# Mutating an antibody Fv against a SufE family protein

The target is a SufE family protein from the Alteromonas/Salinimonas group.

Target sequence: MSEALLPIARQVKAAGSWDELTRQLMLAAKTLPAMPAQLKVEANQVRGCQSKVWLAYNPVLSPAFQGYSEAKIIRGVLTVLLEKANDLSGSQRPAYDYTGYLTRLGISRNISQSRADGVAQIIRRLHELAC

Starting Fv, with heavy and light chains each numbered sequentially: VH: EVQLVESGGGLIQPGGSLRLSCAASGFTVSFFQMSWVRQAPGKGLEWVSVIYTDGDTYYADSVKGRFTISRDNSKNTLYLQMSSLRAEDTAVYYCARLYMYSMRYWGQGTMVTVSS VL: DIQMTQSPFTLSASVGDRVTITCRASQSVGLTVNWYQQKPGKAPKLLIYASSNLQSGVPSRFSGSESGTDFTLTISSLQPEDFATYYCQQGKFPPFTFGQGTKVEIK

The two are predicted to dock like this:
């Protein structure tokens, strides 16, 4: 059986054009919980991103992963990633194939190389934080 | 632990005004989408309003122009300012915290009765 | 506005029965349909989100499915604590419209 898609992921996958995908990512970004200012510190910044991105993890909180991006498109992709990451069990998080997930959703083929590089750094950080 | 406690309900005459409060604990209210949902006695659930983390607000047509959703971060409280109240506004009013398109946490509600 | 048409309005069933409740959206909502349970005098409780995802702490006898704009909540073997009113709700765009509700009663 195929894995059931989460709500935001399903909206993104249904996009039939670059314009609609961009719109869905902007809508997704609007749903992301705000990140507390005390977590928007340099220690939580994702290295290698063109715009500022923060990511923090505390497995006893709901949501366990918190993140923010100053760039709206990246914030949309981050929202899709965090929807999945926060739905996984703690044992699943360290090794989940987020890159394959974004490819399955059609995001990978529709973002610039510089955005793709930043997203790769976010994914690397998701794995590191979960270990 | 996430908790939501509504207050400010009561009996009011048609045309009157009332402000409902939803005190939040275990999270910061301005960091989440927050919504009001109402339920008339013996009836189903009716969505009333939402406020997004960026401050955008939306309202059901039945309350648009009469109700205002707001929040006060210093008090960690969501509000519903109701004016020009009508008999059909009689309901239990719930506040809810949204996450990823669903209402994950609910208060226990506060009753508003609009009657002569 | 997206209308959510729920059926039946009332359902009589016995403990152990398989119960099916349906909800039809008047237009595409994607898969952002949620199901809530409400007992008398209590706030609603989320059961199913995104049509088929079980909320944490909800028994596995509850399941959700979809086909186009038709959404289904199923209780595989009804238990005494499941007698309640159930609501579907679209969560994609404001207005976040609820179905009319289905009251599940003891036969």

All structures and binding effects described here are computational predictions, not experimental measurements.

## 1. Light K92Y

In the light K92Y variant, the predicted interaction with the target is greatly strengthened. The starting design, with lysine at this CDR-L3 position, cannot be placed reliably on the target. The tyrosine packs against target Q11 and Q24 and hydrogen-bonds to Q24, suggesting that an uncharged side chain suits these glutamines better than a flexible, charged one. This variant becomes the template for further mutations.

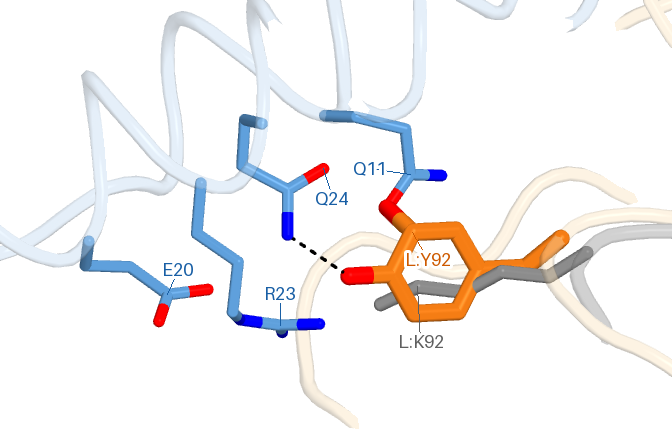
Light K92Y is shown with the old side chain in gray, the new one in orange, and target Q11, E20, R23 and Q24 in blue. Each close-up shows one of several predicted models, with close polar atoms joined by dashes; only those that persist from model to model count as bonds in the text.

## 2. Light T32S

Carrying light T32S, the Fv is predicted to bind much more weakly than the template. In CDR-L1, threonine rests against target P7, whereas serine only grazes target Q11. Serine keeps the hydroxyl but lacks the methyl group, which probably supplies nonpolar contact with the proline ring. Threonine stays.

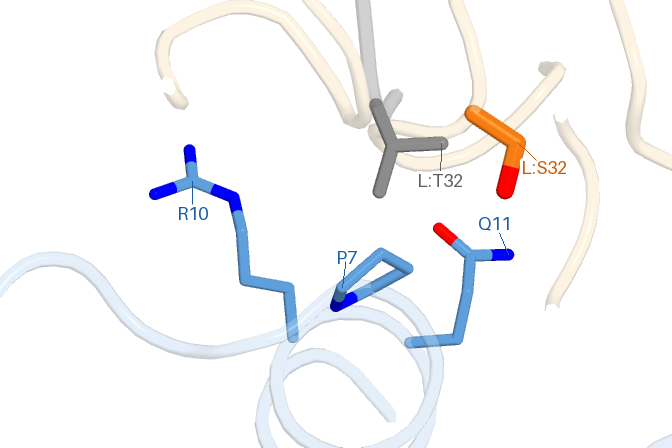
Light T32S is shown with target P7, R10 and Q11.

## 3. Heavy Y101E

The computed outcome of heavy Y101E is a large loss of binding. This CDR-H3 tyrosine lies against target P7, I8 and T31, and with glutamate no dependable pose emerges. A likely reason is the cost of stripping water from a charged group beside a mostly nonpolar patch. The template is unchanged.

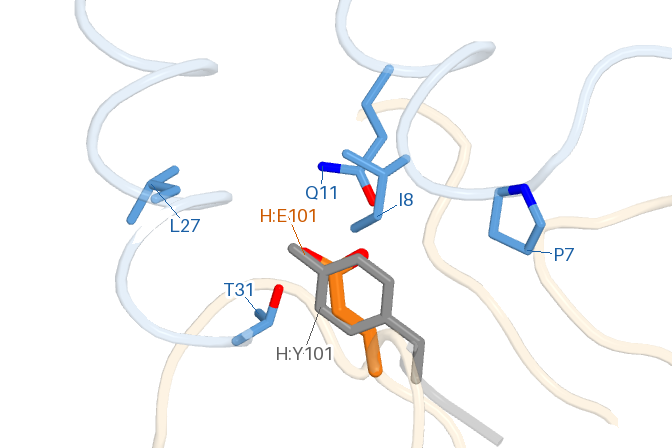
Heavy Y101E appears with target P7, I8, Q11, L27 and T31.

## 4. Heavy D56V

The heavy D56V variant's affinity is estimated to be far lower than the template's. The aspartate, in CDR-H2, forms a salt bridge with target K30, while the valine variant has no convincing placement. Valine cannot pair with the lysine's charge, which plausibly explains the loss. Aspartate is retained.

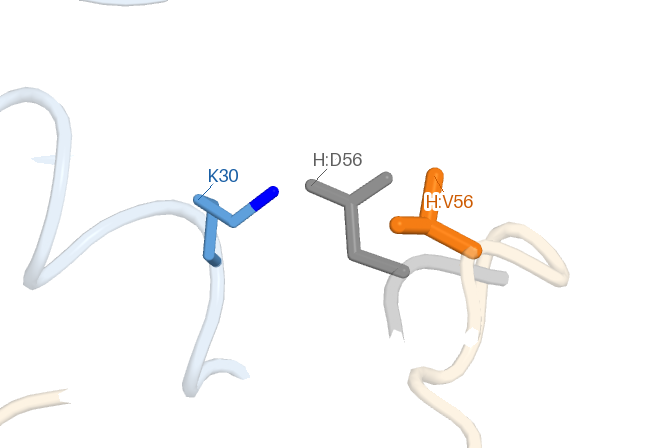
Heavy D56V is drawn beside target K30.

## 5. Heavy M100I

With heavy M100I, the modelled interaction is greatly weakened. Methionine in CDR-H3 packs against target I8 and E83, but isoleucine leaves the binding pose uncertain. Both are hydrophobic, so shape is the likelier cause: isoleucine branches next to the backbone and has less reach. The mutation is dropped.

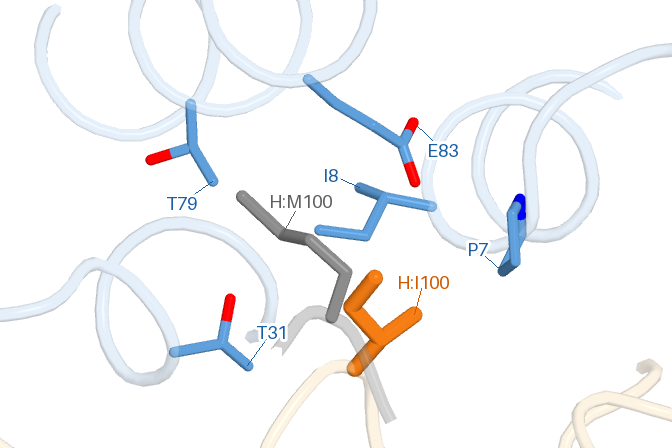
Heavy M100I is shown among target P7, I8, T31, T79 and E83.

## 6. Light Y92F

Carrying light Y92F, the Fv is expected to be a weaker binder than the template. Phenylalanine keeps the CDR-L3 contact with target Q11 and adds target P7, but loses both the packing and the hydrogen bond with target Q24. When a bulky ring occupies this position, the hydroxyl may help seat it in polar surroundings. The template keeps tyrosine.

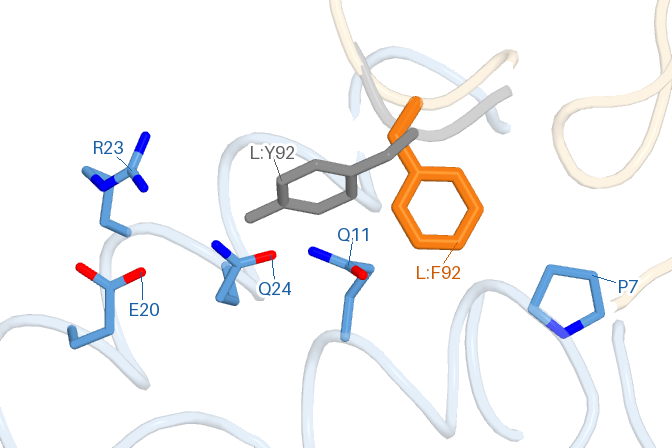
Light Y92F appears with target P7, Q11, E20, R23 and Q24.

## 7. Heavy D54T

The predicted result of heavy D54T is a large loss of binding. Like heavy D56, this CDR-H2 aspartate makes a salt bridge with target K30, and the threonine variant cannot be positioned with confidence. A neutral hydroxyl seems a poor substitute for the carboxylate, even with the neighboring aspartate present. Heavy D54 stays.

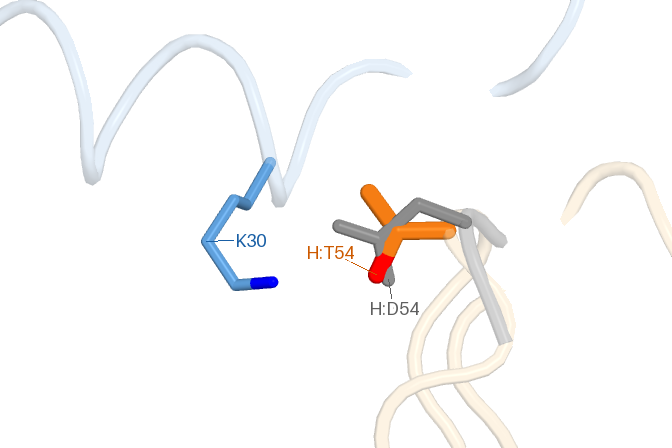
Heavy D54T is shown near target K30, with the variant laid onto the template's pose.

## 8. Heavy Y58R

The heavy Y58R variant's estimated affinity falls far below the template's. The CDR-H2 tyrosine only brushes target K30, yet with arginine no reliable pose is found. So light a contact does not explain the loss, although added positive charge might repel the lysine or compete for the binder's aspartates. The mutation is set aside.

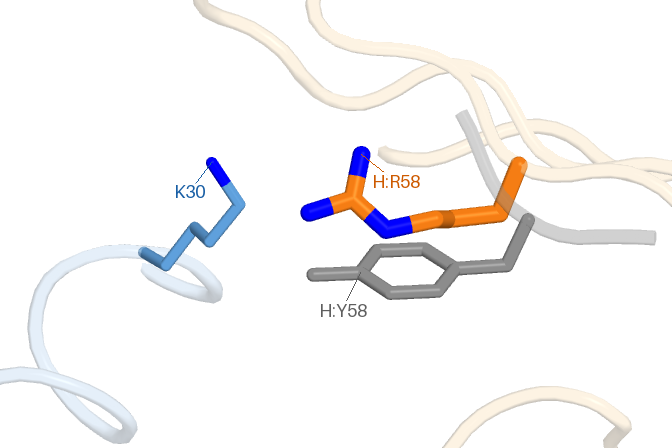
Heavy Y58R is drawn with target K30.

## 9. Heavy D56S

In the heavy D56S variant, the computed interaction is much weaker. Serine still reaches target K30 from CDR-H2, but a hydrogen bond replaces the salt bridge. Taken with the valine result, this suggests that the position needs negative charge and that polarity alone is insufficient. Aspartate is again retained.

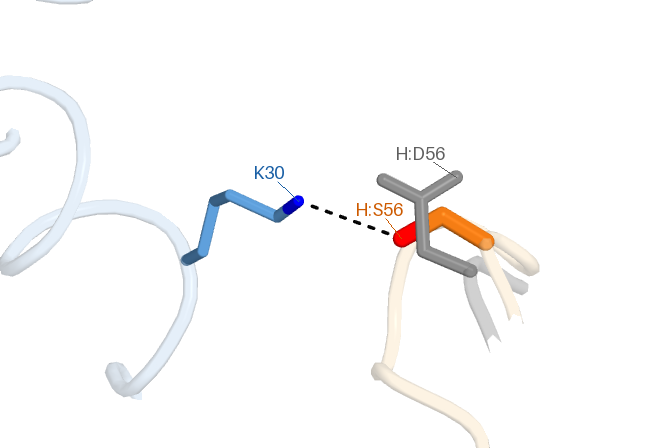
Heavy D56S appears beside target K30.

## 10. Heavy T53I

With heavy T53I, the Fv is predicted to be a much weaker binder than the template. This CDR-H2 threonine makes only glancing contact with target K30, L32 and A34, and the isoleucine variant lacks a trustworthy pose. The contacts leave the cause unclear, but a larger, nonpolar side chain might disturb the loop carrying heavy D54 and D56. Threonine remains.

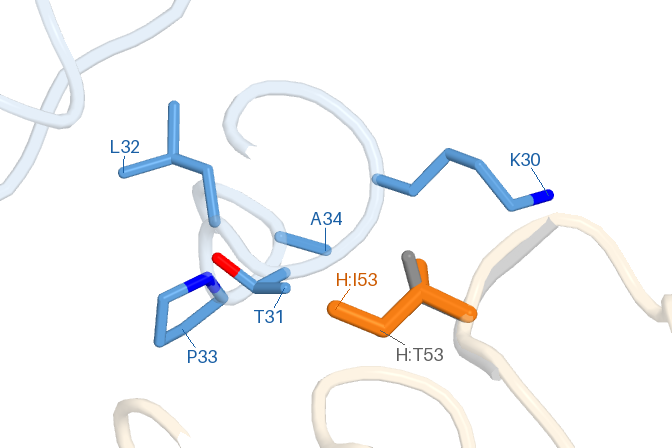
Heavy T53I is shown along target residues K30 to A34.

## 11. Light Y92V

The modelled outcome of light Y92V is a gain in binding. Valine keeps the CDR-L3 packing against target Q11 while giving up tyrosine's packing and hydrogen bond with target Q24, so the contacts alone do not account for the gain. Phenylalanine also lacks that bond and fares worse than tyrosine, which suggests that a compact side chain fits here more easily than a ring. This variant becomes the template.

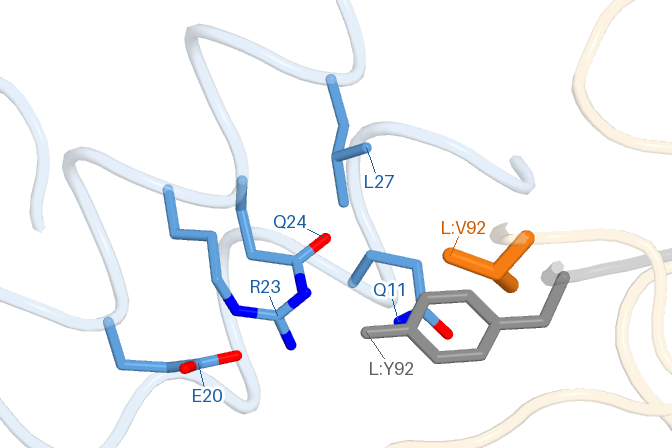
Light Y92V appears with target Q11, E20, R23, Q24 and L27.

## 12. Heavy Y101S

The heavy Y101S variant's affinity is estimated to be close to the template's. In this template the CDR-H3 tyrosine packs against target P7, I8, Q11 and T31, whereas serine scarcely reaches P7. The pose shifts: heavy M100 and light Y49 lose their packing against target P7, heavy F32 and Y99 settle against target P63, and heavy Y99 hydrogen-bonds to target N86.

These new contacts may offset the missing ring, hinting that glutamate's earlier penalty owes more to its charge than to the removal of tyrosine. The template keeps heavy Y101.

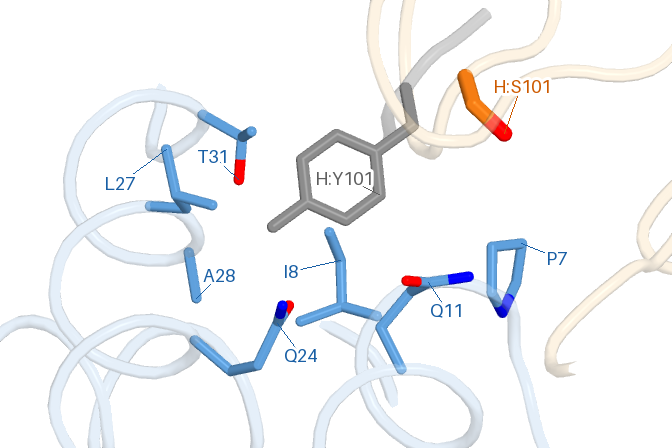
Heavy Y101S is shown with target residues including P7, I8, Q11 and T31.

## 13. Heavy Q33L

In the heavy Q33L variant, the predicted interaction is strengthened. Glutamine in CDR-H1 hardly meets target T31, while leucine packs against it. The nonpolar side chain probably matches the threonine's methyl group better than an amide does. The mutation joins the template.

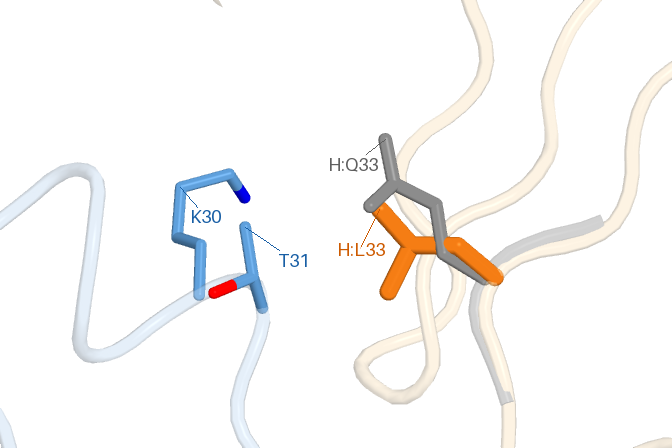
Heavy Q33L is drawn with target K30 and T31.

## 14. Heavy M100Y

Carrying heavy M100Y, the Fv is expected to bind more strongly than the template. The CDR-H3 methionine at this point contacts target P7 and E83, and tyrosine keeps these while extending to target I8, P33 and T79. Elsewhere, target Q11 loses its packing with heavy Y101 and its hydrogen bond to the light G30 backbone.

The broader packing appears to outweigh those losses. Unlike isoleucine, tyrosine is long and unbranched next to the backbone, which may let it span this surface. The mutation is carried forward.

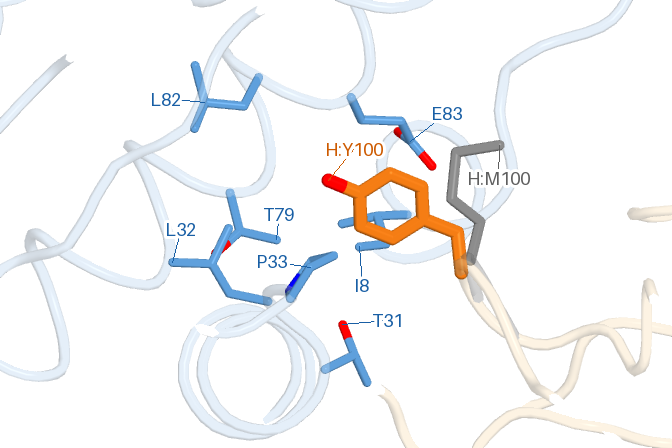
Heavy M100Y is shown among target I8, T31, L32, P33, T79, L82 and E83.

## 15. Light G30L

The computed outcome of light G30L is a loss of binding. Glycine in CDR-L1 only skims target Q11, whereas leucine packs against target R10 and A14 and makes a backbone hydrogen bond to Q11. Heavy R104 and light Y49 gain hydrogen bonds to target S62 and D87, respectively, and light T32 gains packing against target P7.

However, light Y49 no longer packs against that proline, and light N53 loses its hydrogen bond to the target L5 backbone. These contacts, or glycine's backbone freedom, may matter more than those added. Glycine stays.

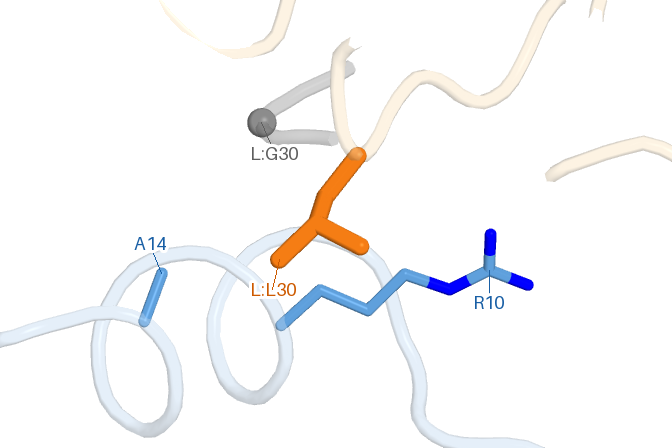
Light G30L appears with target R10 and A14, with the template laid onto the variant's pose.

## 16. Light L31N

The light L31N variant's affinity is estimated to be lower than the template's. The CDR-L1 leucine hydrogen-bonds through its backbone to target R10, which asparagine only grazes. Heavy Y99 and Y100 gain packing against target P63 and T31, respectively, while heavy Y101 trades its packing against target T31 for a hydrogen bond to target E83.

Once again, light Y49 loses its packing against target P7 and light N53 its bond to target L5. Leucine may therefore help position the light chain, although its own hydrogen bond uses the backbone. The template is unchanged.

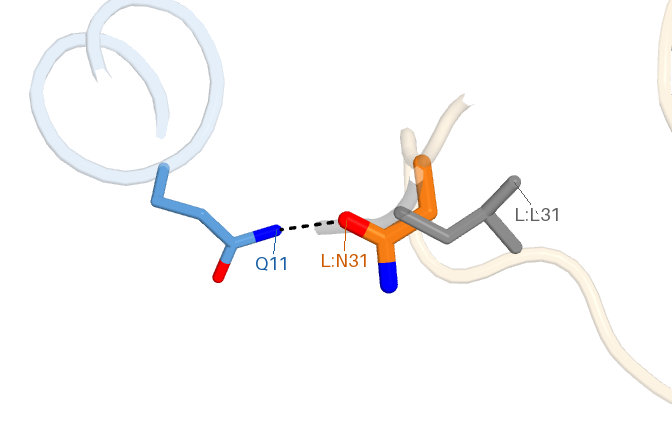
Light L31N is shown with target Q11, with the template laid onto the variant's pose.

## The final design and what the target favors

The best design combines light K92V, reached by way of tyrosine, with heavy Q33L and heavy M100Y. It is predicted to bind far better than the starting Fv, and its interface is modelled with confidence.

Final sequences: VH: EVQLVESGGGLIQPGGSLRLSCAASGFTVSFFLMSWVRQAPGKGLEWVSVIYTDGDTYYADSVKGRFTISRDNSKNTLYLQMSSLRAEDTAVYYCARLYYYSMRYWGQGTMVTVSS VL: DIQMTQSPFTLSASVGDRVTITCRASQSVGLTVNWYQQKPGKAPKLLIYASSNLQSGVPSRFSGSESGTDFTLTISSLQPEDFATYYCQQGVFPPFTFGQGTKVEIK

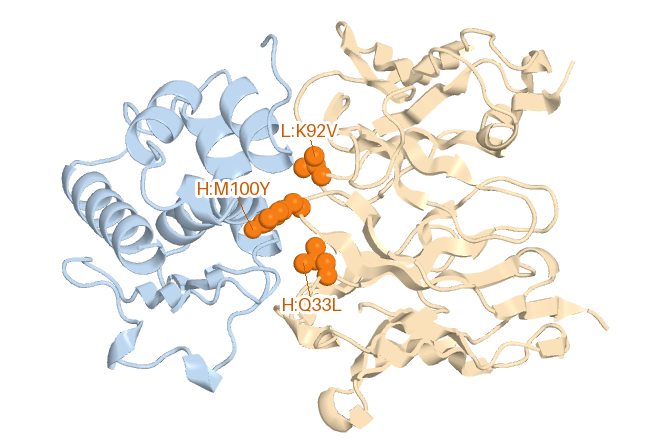
The whole final complex is shown with the target in pale blue, the binder in pale orange, and side chains that differ from the start as orange spheres.

Around target K30, the predictions favor negative charge at both heavy D54 and D56, with heavy T53 and Y58 left intact. Across target P7, I8, T31 and P33, they favor packing from a leucine at heavy 33 and a long aromatic side chain at heavy 100. Heavy Y101 also covers this surface, though serine is tolerated with a shift in pose.

On the light chain, the predictions prefer compact valine at 92 against target Q11, along with glycine at 30, leucine at 31 and threonine at 32. The contacts of light Y49 with target P7 and light N53 with target L5 appear worth preserving, although no mutation isolates them. Also untested are light E66, which forms a salt bridge with target R10, and heavy F31, which lies against target A34 and P36.

The predictions argue against neutralizing the CDR-H2 aspartates, adding positive charge beside them, or placing glutamate at heavy 101 or isoleucine at heavy 100. They also discourage CDR-L1 changes that add contacts in one place while unsettling the light chain's contacts near target L5 and P7.